Engineer: The target is the bacterial toxin YoeB: MRDVRFRPTGWEDYLYWQTTNKQLAKKINRLISEIQRDPFTGIGKPEPLKGDLSGYWSRRIDDEHRLVYRADDKQVVIIKARYHY

The starting binder is a nanobody: QVQLQESGGGLVQPGGSLRLSCAASGFTYDDFFDSWVRQAPGEGREWVSDINNDSSKTYYADSVKGRFTIARDNVKNTLYLLMDSLKSDDTAVYYCAREIFLPGSLEVRVYWGQGTQVTVSS

Predicted starting complex, target first:
């Protein structure tokens, strides 16, 4: 199972949801758990990002918000968990 | 306008050392993480190390921990990777990348260099 790391922006977004919307916070926890097991398939419609964000992926939190991350065999790095890129 | 340019790659024997450099130019925003990422032919990318703008946070992948050292020179706006005790498994193209966190938009941008080849061969 991959380690989870947060960039400062991702950690701030994560904490924001923990205090403002418990349903989305639980959704984000499930998304991260799914990414740890299989970063490229699963819930939230995982999509590879393009252009400047090539090498990064997104999953849908809801219509307005995306979880942006990168992963290799050892780790998942959470970049953002709020707003649309 | 913005650019990252790697240098310092080459051919080295196992157990040898190299220092990679990544010169950054044209960047005006100072909230970022820089990374070294390697890719061997036919394999995925591996983020081997990263460091933030003021060098207060560093990370090393287990595969390189204790052998590689990441550093920044903010006066020269240059990122370094000091590679010691090189092994054949370290053979790859090494890229530098900068993740920038834009104010007001909460948007992330990533910029990539063109890469420098490191070959560890007996």
């Amino acid at each position: 199972m991959r380690d989870v790391r947060f960039r400062p922006t991702g950690w701030e977004d994560y904490l924001y949801w923990q205090t403002t919307n418990k349903q989305l916070a639980k959704k984000i926890n499930r998304l991260i758990s799914e990414i740890q097991r299989d970063p490229f398939t699963g819930i939230g419609k995982p999509e590879p990002l393009k252009g400047d964000l090539s090498g990064y992926w997104s999953r849908r939190i809801d219509d307005e918000h995306r979880l942006v991350y990168r992963a290799d065999d050892k780790q998942v790095v959470i970049i953002k968990a709020r707003y649309h890129y | 306008q913005v650019q990252l340019q790697e240098s310092g790659g080459g051919l080295v024997q196992p157990g040898g050392s190299l220092r990679l450099s990544c010169a950054a130019s044209g960047f005006t925003y100072d909230d970022f993480f820089d990374s070294w990422v390697r890719q061997a032919p036919g394999e995925g990318r591996e983020w081997v190390s990263d460091i933030n703008n003021d060098s207060s946070k560093t990370y090393y992948a287990d595969s390189v921990k204790g052998r590689f050292t990441i550093a920044r020179d903010n006066v020269k706006n240059t990122l370094y990777l000091l590679m010691d005790s090189l092994k054949s498994d370290d053979t790859a193209v090494y890229y530098c990348a900068r993740e920038i966190f834009l104010p007001g938009s909460l948007e992330v941008r990533v910029y990539w260099g063109q890469g420098t080849q490191v070959t560890v061969s007996s």

Where do they meet?

Analyst: Every structure and binding outcome here comes from computation, not experiment. The site includes the target's R5, R7 and R70, helical residues from P8 to D13, the D52 to Y56 loop, and the stretch from Q75 to the C-terminus. The nanobody uses all its CDR loops and some framework. Numbering is sequential along each chain, not by an antibody scheme.

Engineer: The first step is E99Y, in CDR3. What does it replace?

Analyst: E99 forms salt bridges with target R7 and R70, and both hydrogen-bonds to and rests against Y56. The variant comes out behind in the prediction, with no reliable pose. Tyrosine probably fits poorly because it adds bulk and removes the charge that complements those arginines.

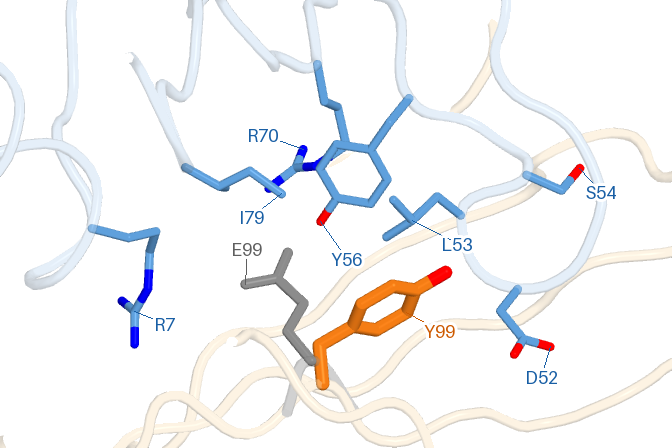
E99Y near target R7, Y56 and R70, with the old side chain gray, the new one orange and target residues blue. These views use one predicted model apiece and draw its polar contacts as dashes; the text follows the consensus of the predictions, so the two can differ.

Engineer: What about D50S/K57G/Y59R, in CDR2?

Analyst: D50 pairs with target R5, R7 and R70, K57 grazes target P8, and Y59 lies against target R5 and Q75, hydrogen-bonding to the latter. The prediction puts this combination behind and cannot place it confidently. Removing an acid and adding arginine near basic residues may be responsible, though no substitution is isolated.

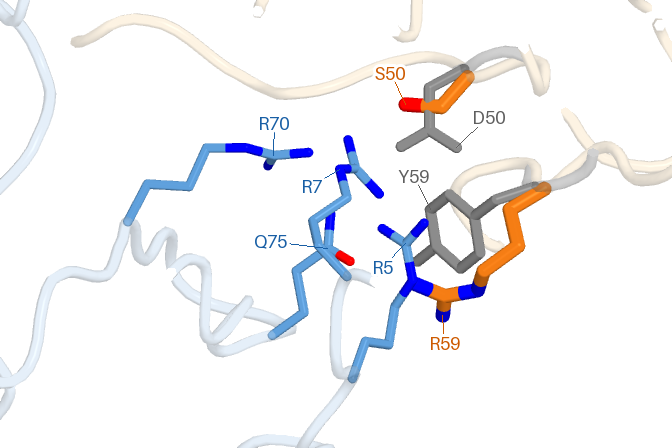
Y59R and D50S overlaid on the parent's pose, with target R5, R7, R70 and Q75.

Engineer: And D50Y alone?

Analyst: This replaces the aspartate bridging those same target arginines, and it comes out behind. Its placement is uncertain, but a neutral ring presumably cannot stand in for the carboxylate.

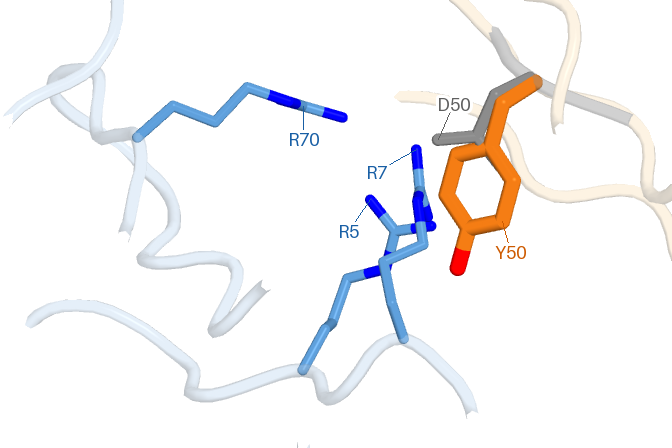
D50Y overlaid on the parent's pose, beside target R5, R7 and R70.

Engineer: How does S35T fare in CDR1?

Analyst: S35 only brushes target R7 and R70. Threonine falls behind in the prediction, without a dependable pose. Such light contacts do not explain the result.

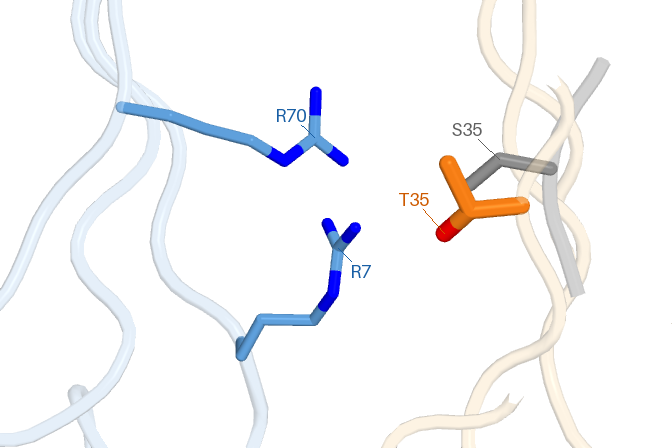
S35T with target R7 and R70.

Engineer: Nearby, what does F33I do?

Analyst: F33 sits against target R7 and P8. Isoleucine comes out behind, and its contacts are unresolved. A flat ring may cover arginine and proline better than a branched chain can.

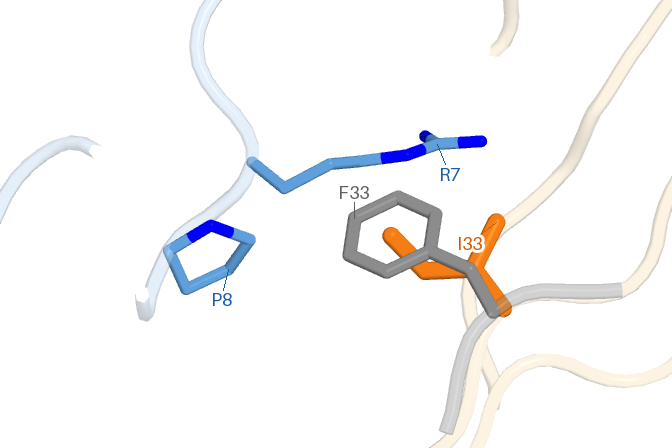
F33I beside target R7 and P8.

Engineer: And F33E?

Analyst: The ring on target R7 and P8 now gives way to an acid. This also lands behind, with no settled pose. Despite the nearby arginines, the position seems to need packing more than negative charge.

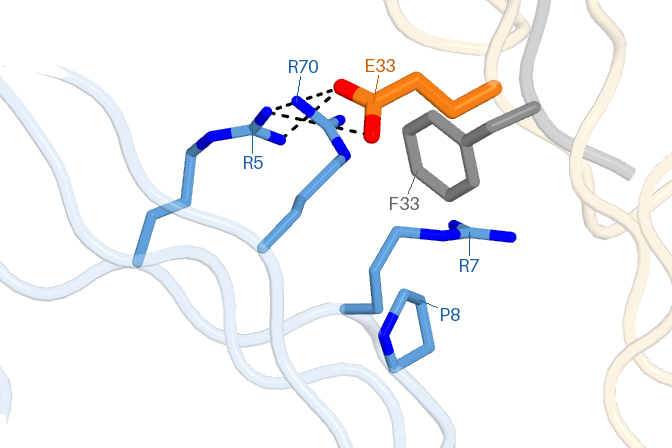
F33E among target R5, R7, P8 and R70.

Engineer: What happens with L106K, in CDR3?

Analyst: L106 leans on target Y83, and its backbone hydrogen-bonds to target K80. Lysine comes out far ahead in the prediction, making this the parent sequence. It keeps the backbone bond and trades the Y83 packing for a salt bridge with target D13, which likely outweighs the like charge of target R82 nearby. Elsewhere, binder F101 reaches target I79, and binder V108 exchanges target K80 for L53.

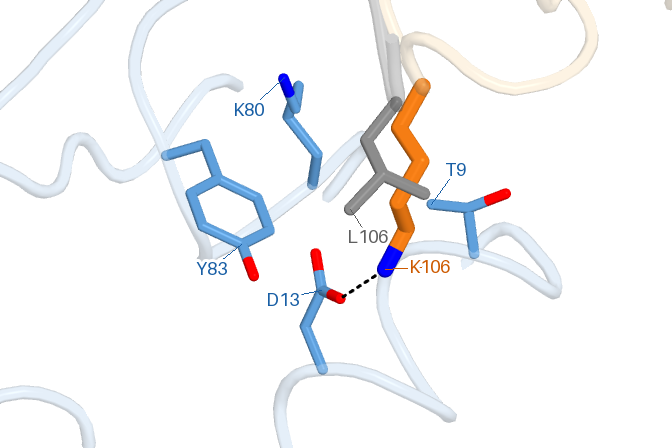
L106K with target T9, D13, K80 and Y83.

Engineer: On that parent, what about F33M/Y59N/R109L?

Analyst: F33 covers target R7 and P8, Y59 meets target R5 and Q75, and R109 forms a salt bridge with target D52. The variant comes out far behind and has no trustworthy pose. Losing either ring or the charge pair could contribute.

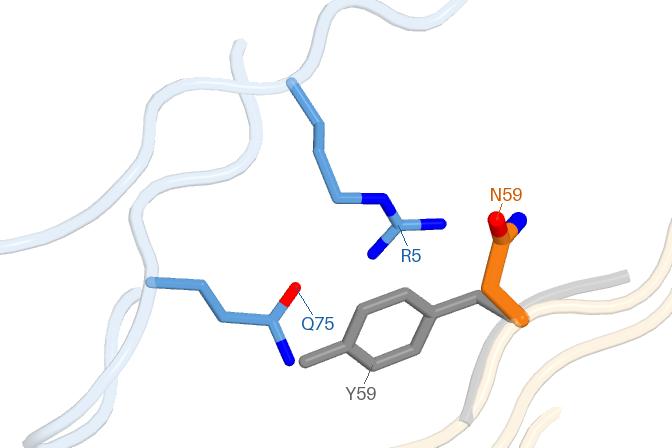
Y59N overlaid on the parent's pose, near target R5 and Q75.

Engineer: And Y59R by itself?

Analyst: The tyrosine supplies packing against target R5 and a hydrogen bond to Q75. Arginine ends up far behind in the prediction. Its geometry is unclear, but it plausibly sacrifices the ring's fit while bringing positive charge beside target R5.

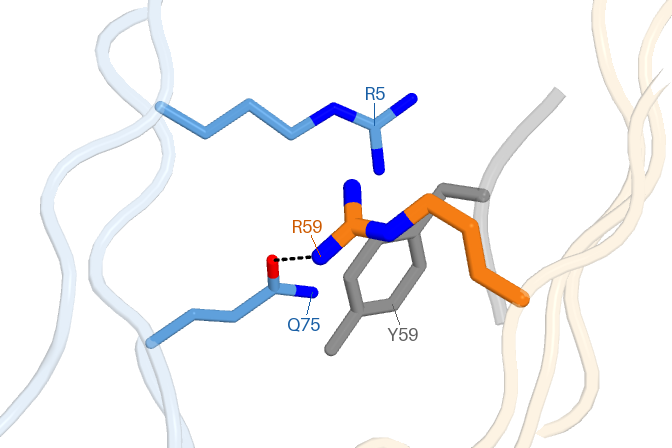
Y59R beside target R5 and Q75.

Engineer: What does D50K do?

Analyst: It reverses the charge paired with target R5, R7 and R70. The variant comes out far behind, with no reliable placement. Repulsion is a likely cost, on top of losing the acid as in the serine and tyrosine variants.

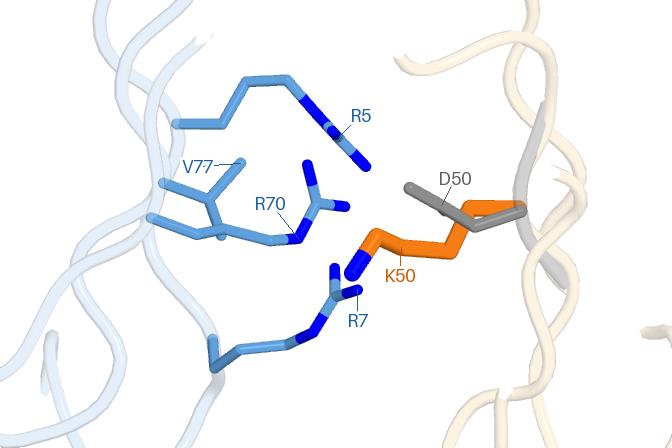
D50K overlaid on the parent's pose, with target R5, R7, R70 and V77.

Engineer: How does F33I fare with K106 present?

Analyst: F33 still rests on target R7 and P8, and replacing it puts the design far behind this parent. No convincing pose emerges, so the lysine apparently cannot compensate for the missing ring.

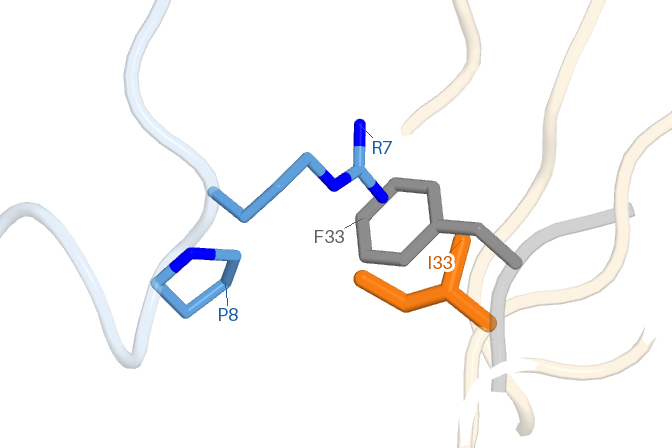
F33I with target R7 and P8.

Engineer: What about F33S/S35N/K106F?

Analyst: These replace that ring, the serine skimming target R7 and R70, and the lysine paired with target D13. The prediction leaves the variant far behind. S33 hardly reaches target R7, N35 stays peripheral, and F106 keeps the backbone bond and meets target Y83 but has no salt bridge. Binder F101 loses target R7 and I79, while the framework gains contacts along target S54 to Y56. The lost packing and charge pairing probably outweigh those gains.

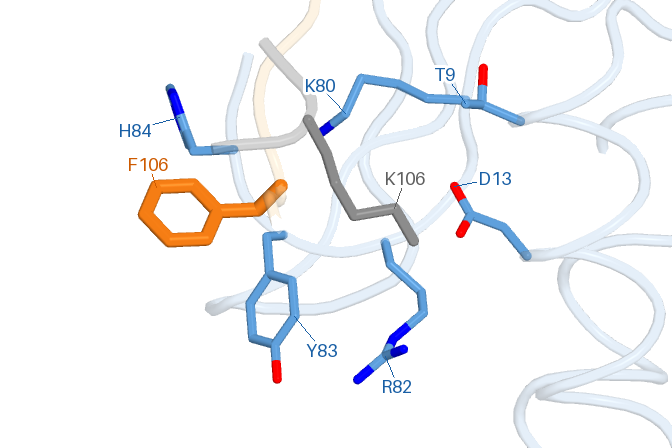
K106F near target D13, K80, R82 and Y83.

Engineer: And S105R, in CDR3?

Analyst: S105 has no consistent contact with the target. Arginine comes out ahead in the prediction and joins K106 in the parent sequence. It lies against target Y83, and binder V108 regains target K80. The longer side chain likely reaches an aromatic surface that serine cannot.

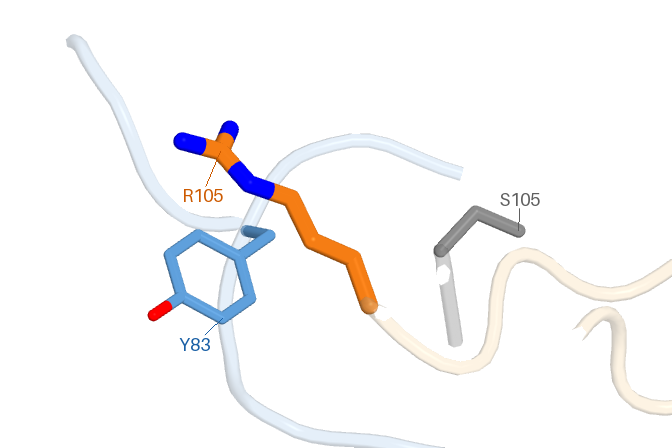
S105R beside target Y83.

Engineer: What follows from F101I/G104P/V108L?

Analyst: F101 touches target R7, T9 and I79, G104 has no stable partner, and V108 contacts target L53, I79 and K80. Together the substitutions come out ahead, and all are carried forward. I101 retains only T9, P104 grazes target Y83, and L108 nestles against target L53, Y56 and I79. Binder R105 gains a salt bridge with target E64, and framework R45 and W47 engage target S54 and G55, though some contacts disappear, including W47's backbone bond to target D72. Leucine may fill the hydrophobic patch better while proline stiffens the loop, but their contributions cannot be separated.

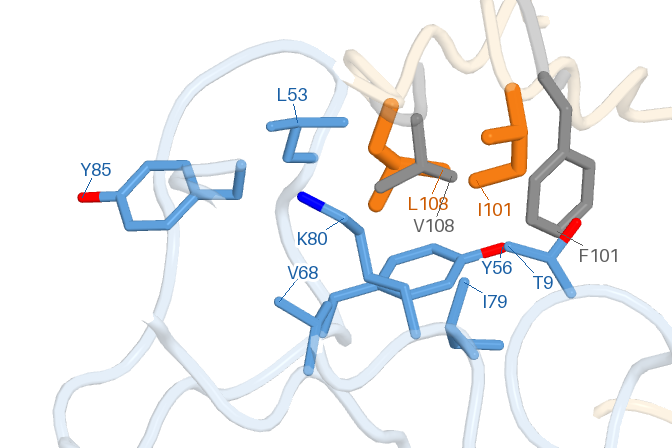
V108L and F101I with target T9, L53, Y56, I79 and K80.

Engineer: How about Y59Q/K106N/L108Y?

Analyst: Y59 holds target R5 and Q75, K106 now pairs with target E12 as well as D13, and L108 occupies that hydrophobic patch. This set comes out far behind, its binding mode unresolved. Lost ring packing, lost salt bridges and crowding by the new tyrosine are all possible causes.

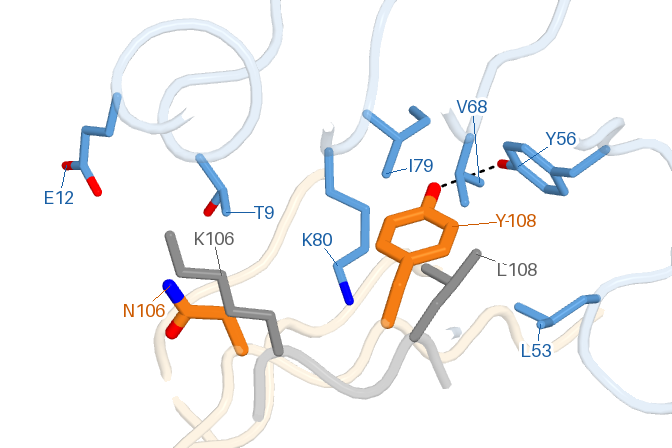
L108Y and K106N near target E12, L53, Y56, I79 and K80.

Engineer: And Y59N/E99Y/R105M?

Analyst: Besides Y59's contacts with target R5 and Q75, this involves E99's with target R7, Y56 and I79, and R105's with target E64 and Y83. In the prediction it falls far behind, without a credible pose. E99Y already trails on its own in the starting design, so it probably contributes.

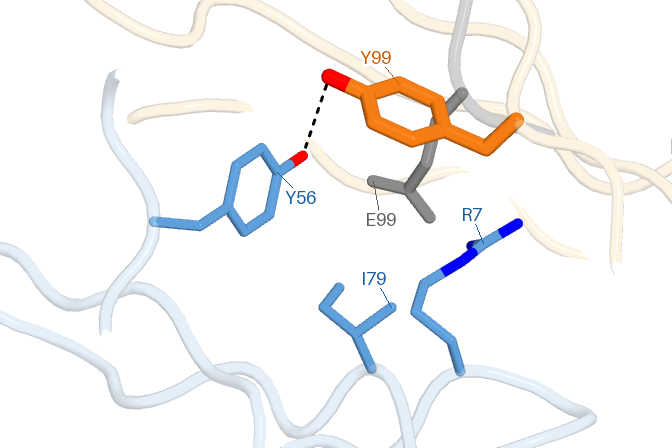
E99Y with target R7, Y56 and I79.

Engineer: What does K106R change?

Analyst: K106 pairs with target E12 and D13, lies along T9 and Y83, and bonds through its backbone to K80. Arginine comes out about level, so the parent sequence keeps lysine. R106 preserves those contacts and adds packing against target K80, while binder I101 reaches target I79. Positive charge seems to matter more than which side chain supplies it.

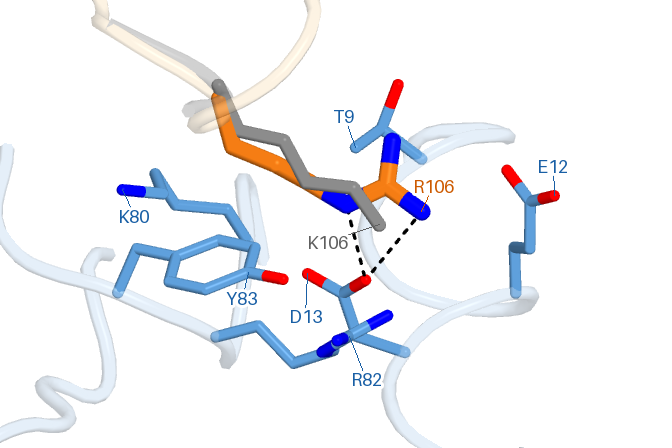
K106R among target T9, E12, D13, K80, R82 and Y83.

Engineer: And F33L/I101L/R105V?

Analyst: F33 covers target R7 and P8, I101 touches target T9, and R105 engages target E64 and Y83. The variant comes out behind. L33 loses P8, L101 adds target I79, and V105 keeps Y83 and gains a backbone bond to target K80 but gives up E64. The salt bridges from binder D50 to target R7 and from binder K106 to target D13 also vanish. Reduced charge pairing may explain the drop, though no single substitution can be blamed.

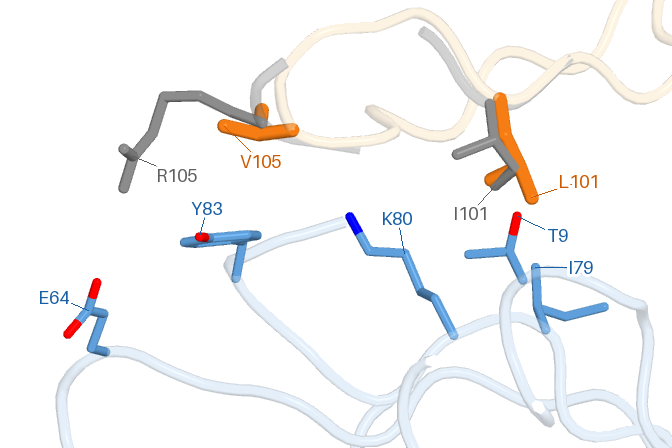
R105V and I101L with target T9, E64, I79, K80 and Y83.

Engineer: Which design leads overall?

Analyst: The one carrying F101I/G104P/S105R/L106K/V108L comes out far ahead of the start, with a confidently predicted interface: QVQLQESGGGLVQPGGSLRLSCAASGFTYDDFFDSWVRQAPGEGREWVSDINNDSSKTYYADSVKGRFTIARDNVKNTLYLLMDSLKSDDTAVYYCAREIILPPRKELRVYWGQGTQVTVSS

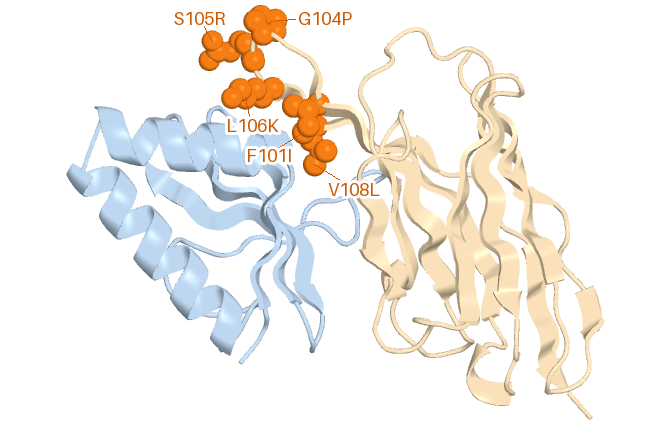
The whole final complex, with the target pale blue, the binder pale orange and side chains that differ from the start as orange spheres.

Engineer: What does this target want from a binder?

Analyst: The predictions favor charge matched to each local patch. That means acids at binder positions 50 and 99 facing the target's arginines, lysine or arginine at 106 facing target E12 and D13, and arginine at 105 reaching target Y83 and E64. They also favor aromatic rings, with F33 on target R7 and P8 and Y59 on target R5 and Q75. Leucine at 108 suits the patch of target L53, Y56 and I79, although its support comes only in combination with I101 and P104.

The changes to avoid, by the same predictions, are removing or reversing those acids, giving up either ring, and putting threonine at 35. Variants with a neutral residue at 106 also trail those with a positive one.